Substitutions at a nanobody interface with a YbaB/EbfC family protein

The starting design is a 125-residue nanobody that sits on its target, a YbaB/EbfC family nucleoid-associated protein from Bacteria candidate phyla, mainly through its CDR3 loop. Structures and binding effects alike are evaluated in silico by a model, not measured.

Target sequence: MFDKIKDLYHLKKQASALQKELSETIIEVTSPDDLIKVEMSCDQKVKSIHIDASYLDPSRQENLELQLKNVLASALSQSQQVAANKMKEMGGLEGLMGGM

Starting design, numbered sequentially rather than by an antibody scheme: QVQLVESGGGSVQAGGSLRLSCAASGSISNFNAVGWFRQAPGKEREGVAALRVGDGRTYYADSVKGRFTVSLDNAKNTVYLQMNSLKPEDTALYYCAATARNVYSKNPWIGYIYWGQGTQVTVSA

Folding the sequences together gives this model.
């Protein structure tokens, strides 16, 4: 039906607008020692990683790996929270999931 | 545990003024942005006014420019919305909201993860 096509078009437009806004929203996470910094967009893309030069010491490899893993996990978790809250603002899953 | 509590809502005649307050449980300096959103029955929630904490830059929806002013009192840990020249179409549930300090966006209306419960504003003709 023509009305169902208009509904699908509006859902696609809303989803595209949401994706664009999330891609423009950046989460910055640092390690507790301030030596590692990650920027991630809220569509879950890593934008930059900074690692302080003091980690050039091979004896620090295991700690670097641990800290980087924790920073990335935190950034991912926060990006998911922003996305979830934005979906709630736009009328929730009903507005985006109407064709499912 | 961030908590935002709005107050100052009520009923007013068109042309009147109200000032909304939003008390934050933590320091306002822990946010990158604070803002006011509103939702009328059957409508989507919309951004009304926002303030970037670091530099004090403000943003307004077109429908409220020149009538509403958002401000911050760091000493009282409180965000204000001064609403002047109120119109019946301003009737809505008004929410205070904030972003985490580490969230950045060119769009002043996105990234808000902390929300108050809302305060009702009713403007009669």
């Amino acid at each position: 039906m023509f009305d169902k096509i208009k509904d699908l078009y509006h859902l696609k437009k809303q989803a595209s607008a949401l994706q664009k806004e999330l891609s423009e929203t950046i989460i910055e996470v640092t390690s507790p020692d301030d030596l590692i910094k990650v920027e991630m967009s809220c569509d879950q893309k890593v934008k930059s990683i900074h690692i302080d030069a003091s980690y050039l010491d091979p004896s620090r490899q295991e700690n670097l790996e641990l800290q980087l893993k924790n920073v990335l996990a935190s950034a991912l978790s926060q990006s998911q929270q922003v996305a979830a809250n934005k979906m709630k603002e736009m009328g929730g899953l009903e507005g985006l999931m109407g064709g499912m | 545990q961030v908590q935002l509590v709005e107050s100052g809502g009520g009923s007013v005649q068109a042309g009147g003024s109200l000032r909304l307050s939003c008390a934050a449980s933590g320091s306002i300096s822990n946010f990158n942005a604070v803002g006011w959103f509103r939702q009328a029955p059957g409508k989507e929630r919309e951004g009304v006014a926002a303030l970037r904490v670091g530099d004090g830059r403000t943003y307004y929806a077109d429908s409220v420019k020149g009538r509403f002013t958002v401000s911050l009192d760091n000493a009282k840990n409180t965000v204000y919305l001064q609403m002047n020249s109120l119109k019946p179409e301003d009737t809505a549930l008004y929410y205070c909201a904030a972003t985490a300090r580490n969230v950045y966006s060119k769009n002043p209306w996105i990234g808000y993860i902390y929300w108050g419960q809302g305060t009702q504003v009713t403007v009669s003709a």

Binder Asn102 and Tyr104 pair backbone to backbone with Glu28 and Ile26 on a target strand. Further along CDR3, Ile110 and Ile113 rest on the target's helices, at Glu21 and Lys86 and at Val82 and Asn85 respectively. All substitutions are in the binder, and in CDR3 unless noted.

As a result of K106P and I110L, the first trial, predicted affinity increases. Pro106, like the lysine before it, only grazes target Glu24, while Leu110 keeps target Glu21 and exchanges Lys86 for Glu24. Proline may stiffen the loop, but the two effects cannot be separated. This variant becomes the working design.

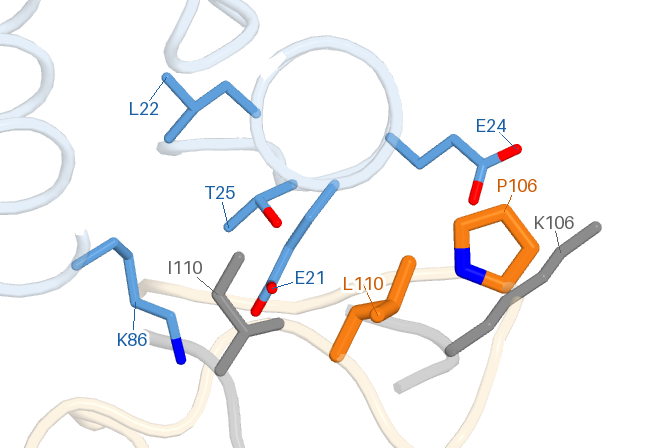
I110L and K106P near target Glu21, Glu24 and Lys86, with old side chains gray, new ones orange and target residues blue. Here and below, any dashes link polar atoms that lie close in one sampled model; the text counts only contacts that most of the models share.

With Y104T, the binder is expected to bind far less readily. Tyr104 pairs with and lies against target Ile26 and here hydrogen-bonds to Glu39. The model cannot place the variant reliably, so the cause is unclear, and tyrosine stays.

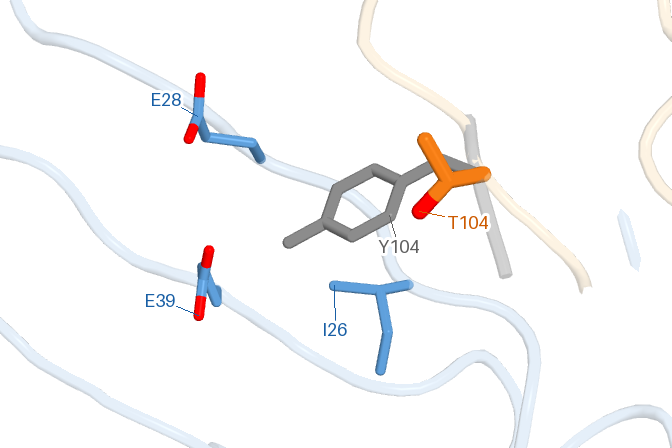
Y104T beside target Ile26, Glu28 and Glu39.

The computed call for N102H, V103M, Y104N and I113Y is a large loss, with no dependable binding geometry. The set alters the whole stretch along the target's strand, including Asn102, which also hydrogen-bonds to target Gln78, and Val103, which rests on Ile27. No single substitution can be blamed, and none is kept.

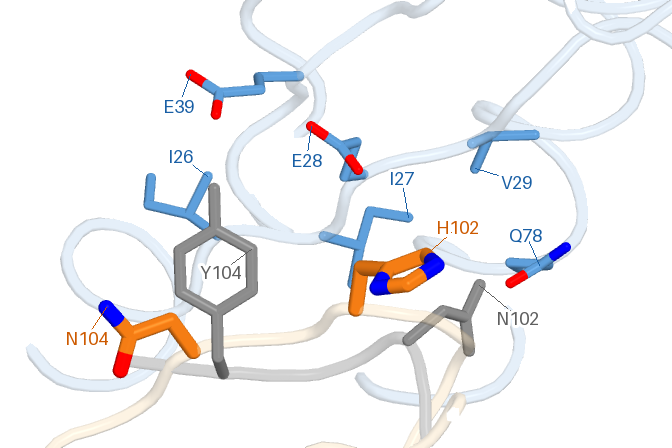
N102H and Y104N with target Ile26 to Val29, Glu39 and Gln78.

Y104W with G111P makes the design bind worse in the model. Trp104 preserves the contacts with target Ile26 but not Glu39. Pro111 touches target Thr25, but the backbone hydrogen bond from Gly111 to Glu21 disappears, plausibly because proline has no amide hydrogen. Binder Ile113 also leaves Val82, and the pair is discarded.

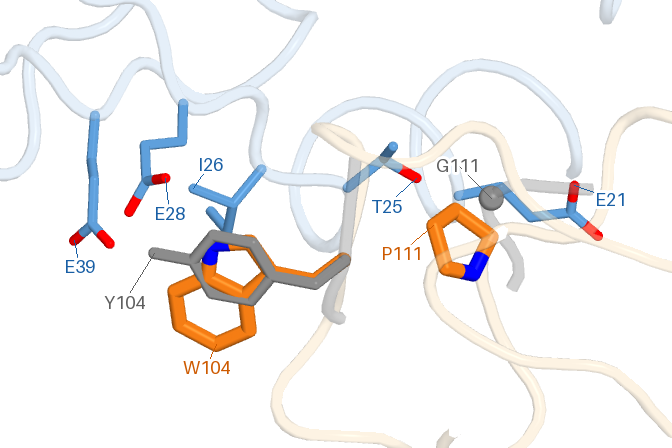
Y104W and G111P near target Glu21, Thr25, Ile26 and Glu39.

Against the working design, the variant carrying S105N and Y112F ranks lower for predicted binding. Ser105 hydrogen-bonds to the backbone of target Glu24, whereas Asn105 bonds to Thr25 and presses on both residues. Phe112 retains the backbone bond to target Lys86. The binder shifts, perhaps to accommodate the larger asparagine, and neither substitution is retained.

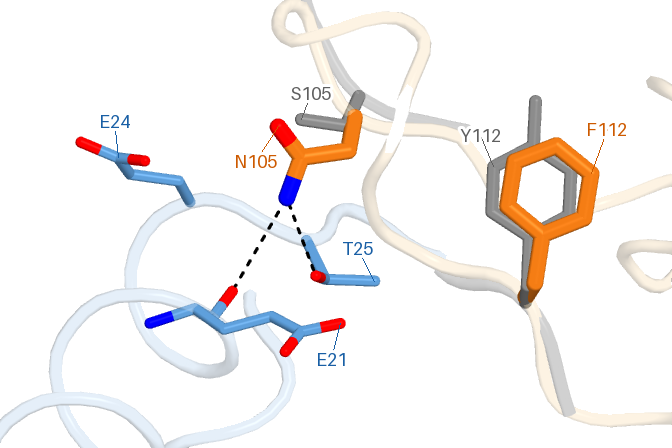
S105N and Y112F with target Glu21, Glu24 and Thr25.

Combining Y104G and I113F hurts predicted binding. Gly104 keeps only the backbone pairing with target Ile26, and Phe113 touches Asn85 without the isoleucine's hold on Val82. Either could be responsible, and the working design stands.

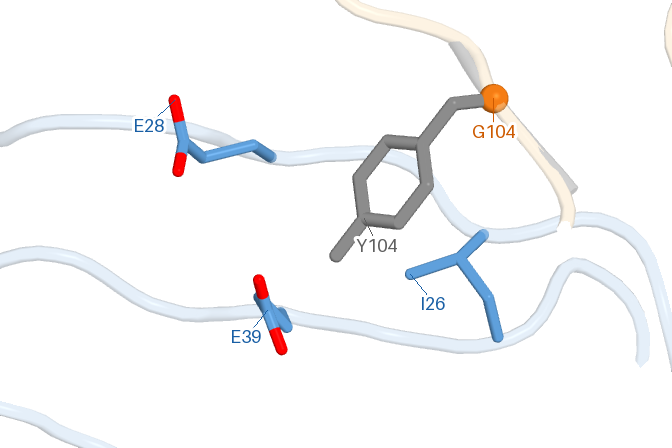
Y104G beside target Ile26, Glu28 and Glu39.

After Y104N, N107K, Y112E and I113T, computed affinity drops sharply and no credible complex emerges. The set introduces two charges, removes two aromatic rings and puts a polar threonine where isoleucine covers target Val82. Lost hydrophobic surface may contribute, and the set is dropped.

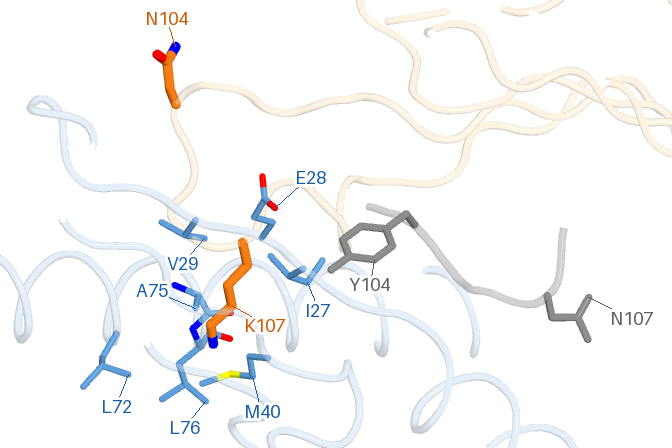
Y104N and N107K laid onto the earlier design's pose, with target Ile27, Glu28, Val29 and Met40.

Carrying Y104R, P106R, L110I and I113V, the binder is predicted to bind far less readily. Arginines might seem suited to nearby target Glu39 and Glu24, but the model finds no convincing placement in which to assess them. The variant is set aside.

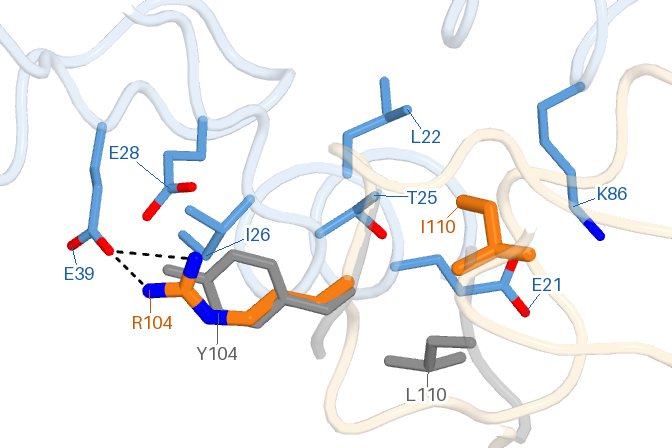
Y104R and L110I among target Glu21, Ile26, Glu39 and Lys86.

For G54R, in CDR2, with P106R, L110I and I113V, the prediction is a large loss, again without a settled geometry. Gly54 has no lasting target contact, and Tyr104 is intact. Suspicion falls on the three substitutions shared with the preceding trial, which remove the proline and reshape the side chains facing the target's helices. None is adopted.

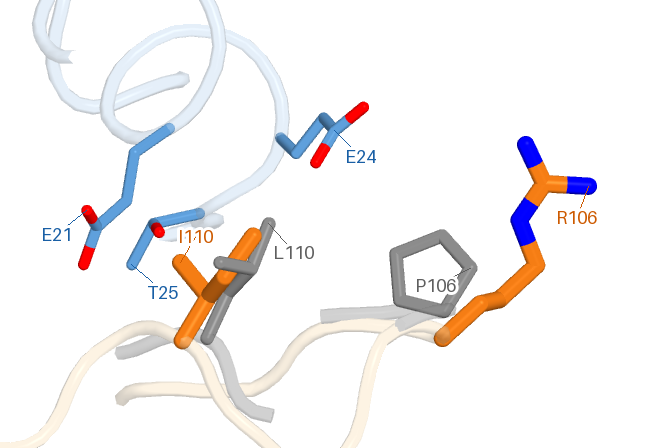
L110I and P106R near target Glu21, Glu24 and Thr25.

Y104G alone leaves modelled binding about the same. Backbone pairing with target Ile26 survives, although the tyrosine's side-chain contacts go, as do those of binder Val103 with Ile27 and Ile113 with Val82. The ring therefore appears dispensable, which implicates I113F in the earlier paired loss. Tyr104 remains in the working design.

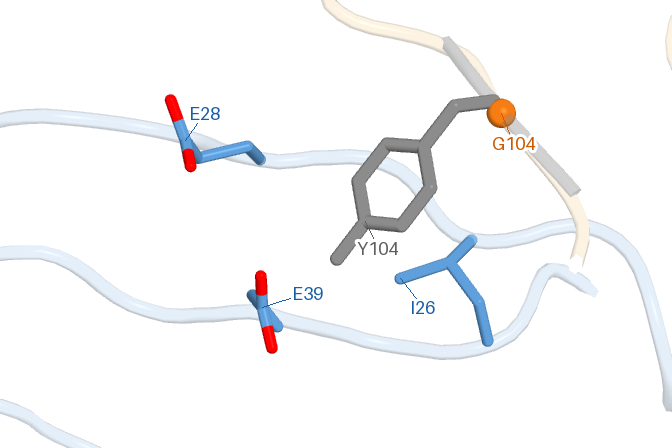
Y104G with target Ile26, Glu28 and Glu39.

The L110F variant ranks above the working design for predicted binding. Where leucine meets target Glu21 and Glu24, phenylalanine reaches Leu18, Glu21, Leu22, Thr25, Val82 and Lys86, probably covering more hydrophobic surface between the helices. Binder Ser105 moves its hydrogen bond from Glu24 to Thr25, and Pro106 settles against Glu24. Although framework Arg45 loses a salt bridge and Trp115 a hydrogen bond to target Glu89, the substitution is carried forward.

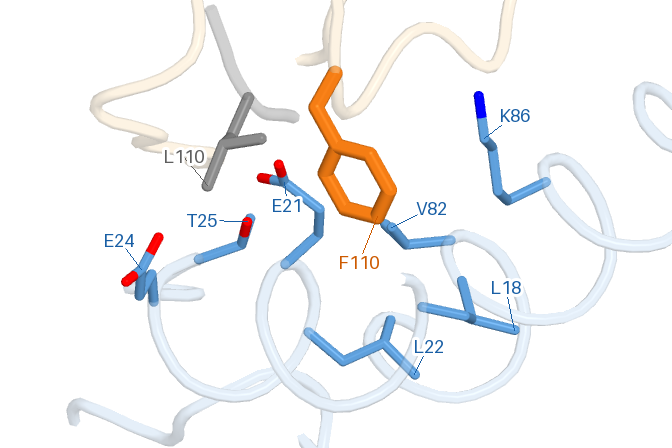
L110F among target Leu18, Glu21, Leu22, Thr25, Val82 and Lys86.

On this background, Y104T is roughly neutral for predicted binding and is not taken up. Threonine gives up the ring's contact with target Glu28 but maintains the backbone pairing with Ile26. The contacts do not explain why the same substitution fared so differently before.

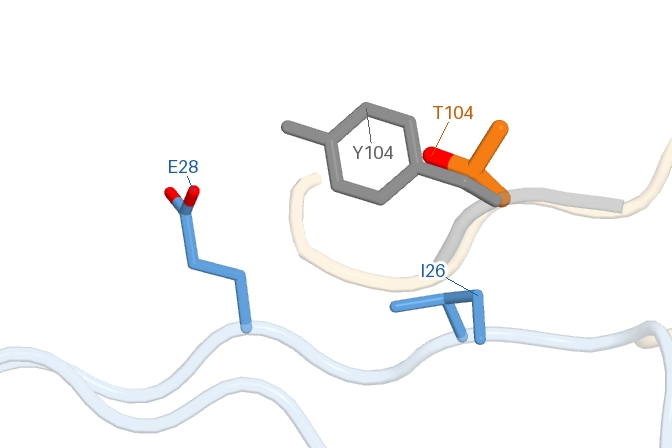
Y104T beside target Ile26 and Glu28.

With S105Y and I113Y, expected affinity falls steeply and the binder's position becomes uncertain. Ser105 fits against target Thr25, and Ile113 against Gln81, Val82 and Asn85. Tyrosine may be too bulky for either site, and both are left as they were.

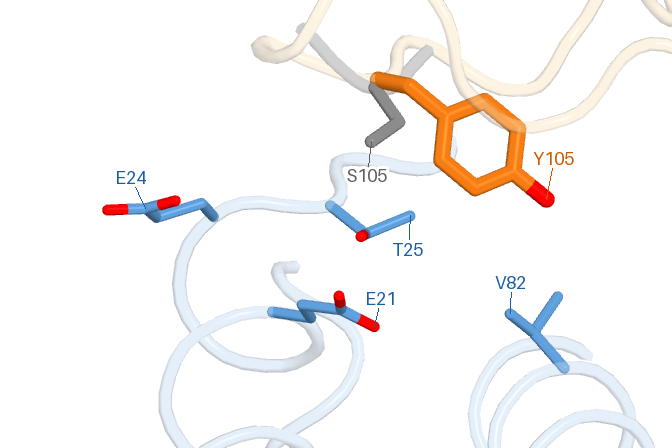
S105Y near target Glu21, Glu24, Thr25 and Val82.

Given T99I, V103I, Y104T and F110I, the binder is predicted to bind more readily. Position 99 has no persistent target contact before or after. Ile103 trades valine's firm contact with target Ile27 for light ones with Thr25 to Ile27, Gln78 and Val82, and Thr104 keeps the strand pairing. Ile110 holds Glu21, Leu22, Val82 and Lys86 but releases Leu18 and Thr25. Framework Phe37 and Glu44 now meet target Glu89, and Glu44 also Gly91, while binder Asn107 stops packing on Glu21 and Ile113 on Asn85. The gain may reflect a reseating of the whole binder, and all four substitutions enter the working design.

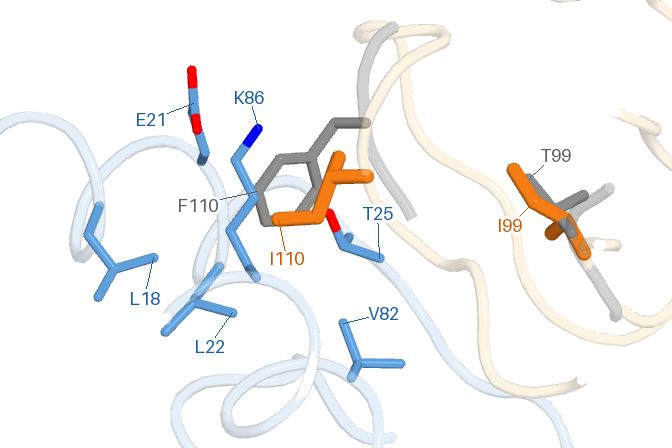
F110I and T99I with target Leu18, Glu21, Leu22, Val82 and Lys86.

The model's call for I110R and G111K is a large loss, with no trustworthy complex. Ile110 covers target Leu22 and Val82, and Gly111 skims Val82. Long cationic side chains probably suit this hydrophobic patch poorly, particularly beside target Lys86, and the pair is rejected.

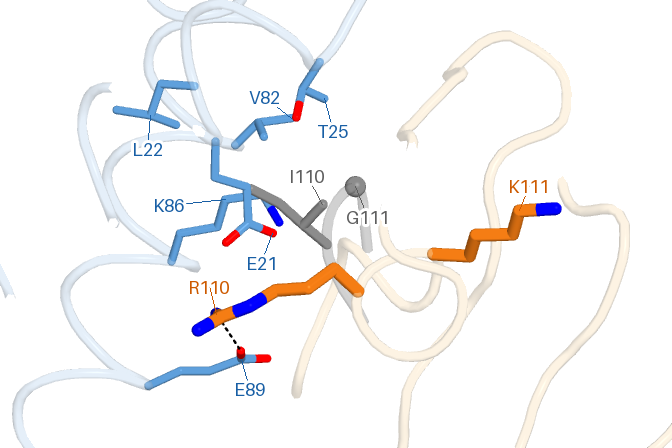
I110R and G111K near target Glu21, Leu22, Val82 and Lys86.

N102T with S105V makes predicted binding far worse and leaves the placement unresolved. Threonine may be too short to reproduce the bond from Asn102 to target Gln78, and valine lacks the hydroxyl that Ser105 offers Thr25. Their effects are not separated, and neither is kept.

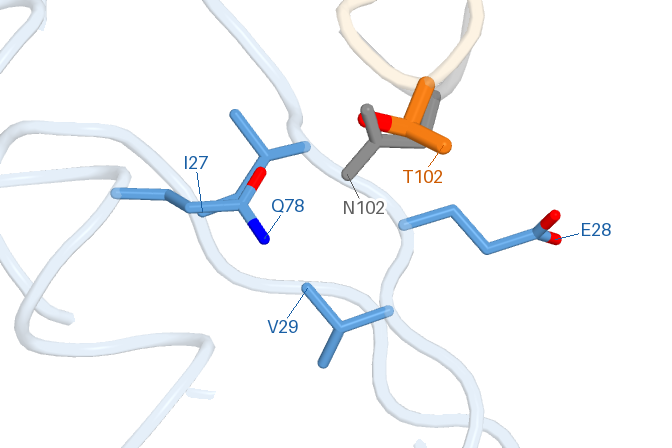
N102T beside target Ile27, Glu28, Val29 and Gln78.

The best design overall thus carries T99I, V103I, Y104T and K106P, with position 110 back at isoleucine. Its interface is confidently modelled, and its predicted binding is far better than that of the starting design.

Final design: QVQLVESGGGSVQAGGSLRLSCAASGSISNFNAVGWFRQAPGKEREGVAALRVGDGRTYYADSVKGRFTVSLDNAKNTVYLQMNSLKPEDTALYYCAAIARNITSPNPWIGYIYWGQGTQVTVSA

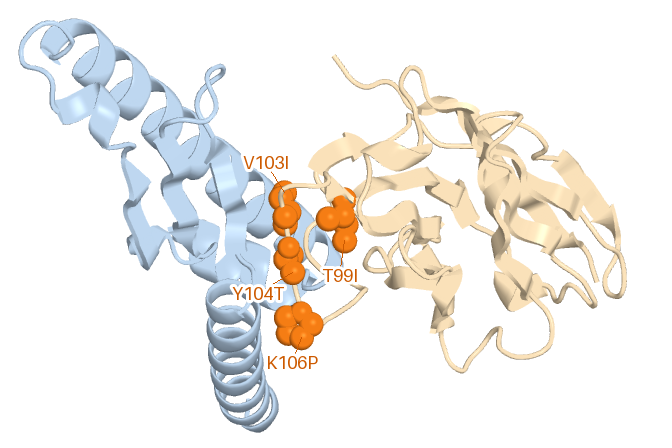
The whole final complex, with the target pale blue, the binder pale orange and side chains that differ from the start as orange spheres.

For this target, the predictions favor a CDR3 that pairs with the strand at Ile26 and Glu28 while covering the neighboring helices. Binder position 102 is best left as asparagine, bonded to target Glu28 and Gln78. Position 104 contributes chiefly its backbone, although tolerance for replacements depends on context. The favored designs keep a small hydroxyl at 105 beside target Thr25, proline at 106 and glycine at 111. Position 110 calls for a hydrophobic side chain, phenylalanine or isoleucine depending on its neighbors, over target Leu22 and Val82, and position 113 for isoleucine against Val82. Framework Phe37, Glu44, Arg45 and Trp115 complete the interface along target Asn85 to Gly91. The predictions disfavor aromatic rings at 113, larger residues at 105 and new charges in CDR3, although those judgments rest on substitutions made in combination.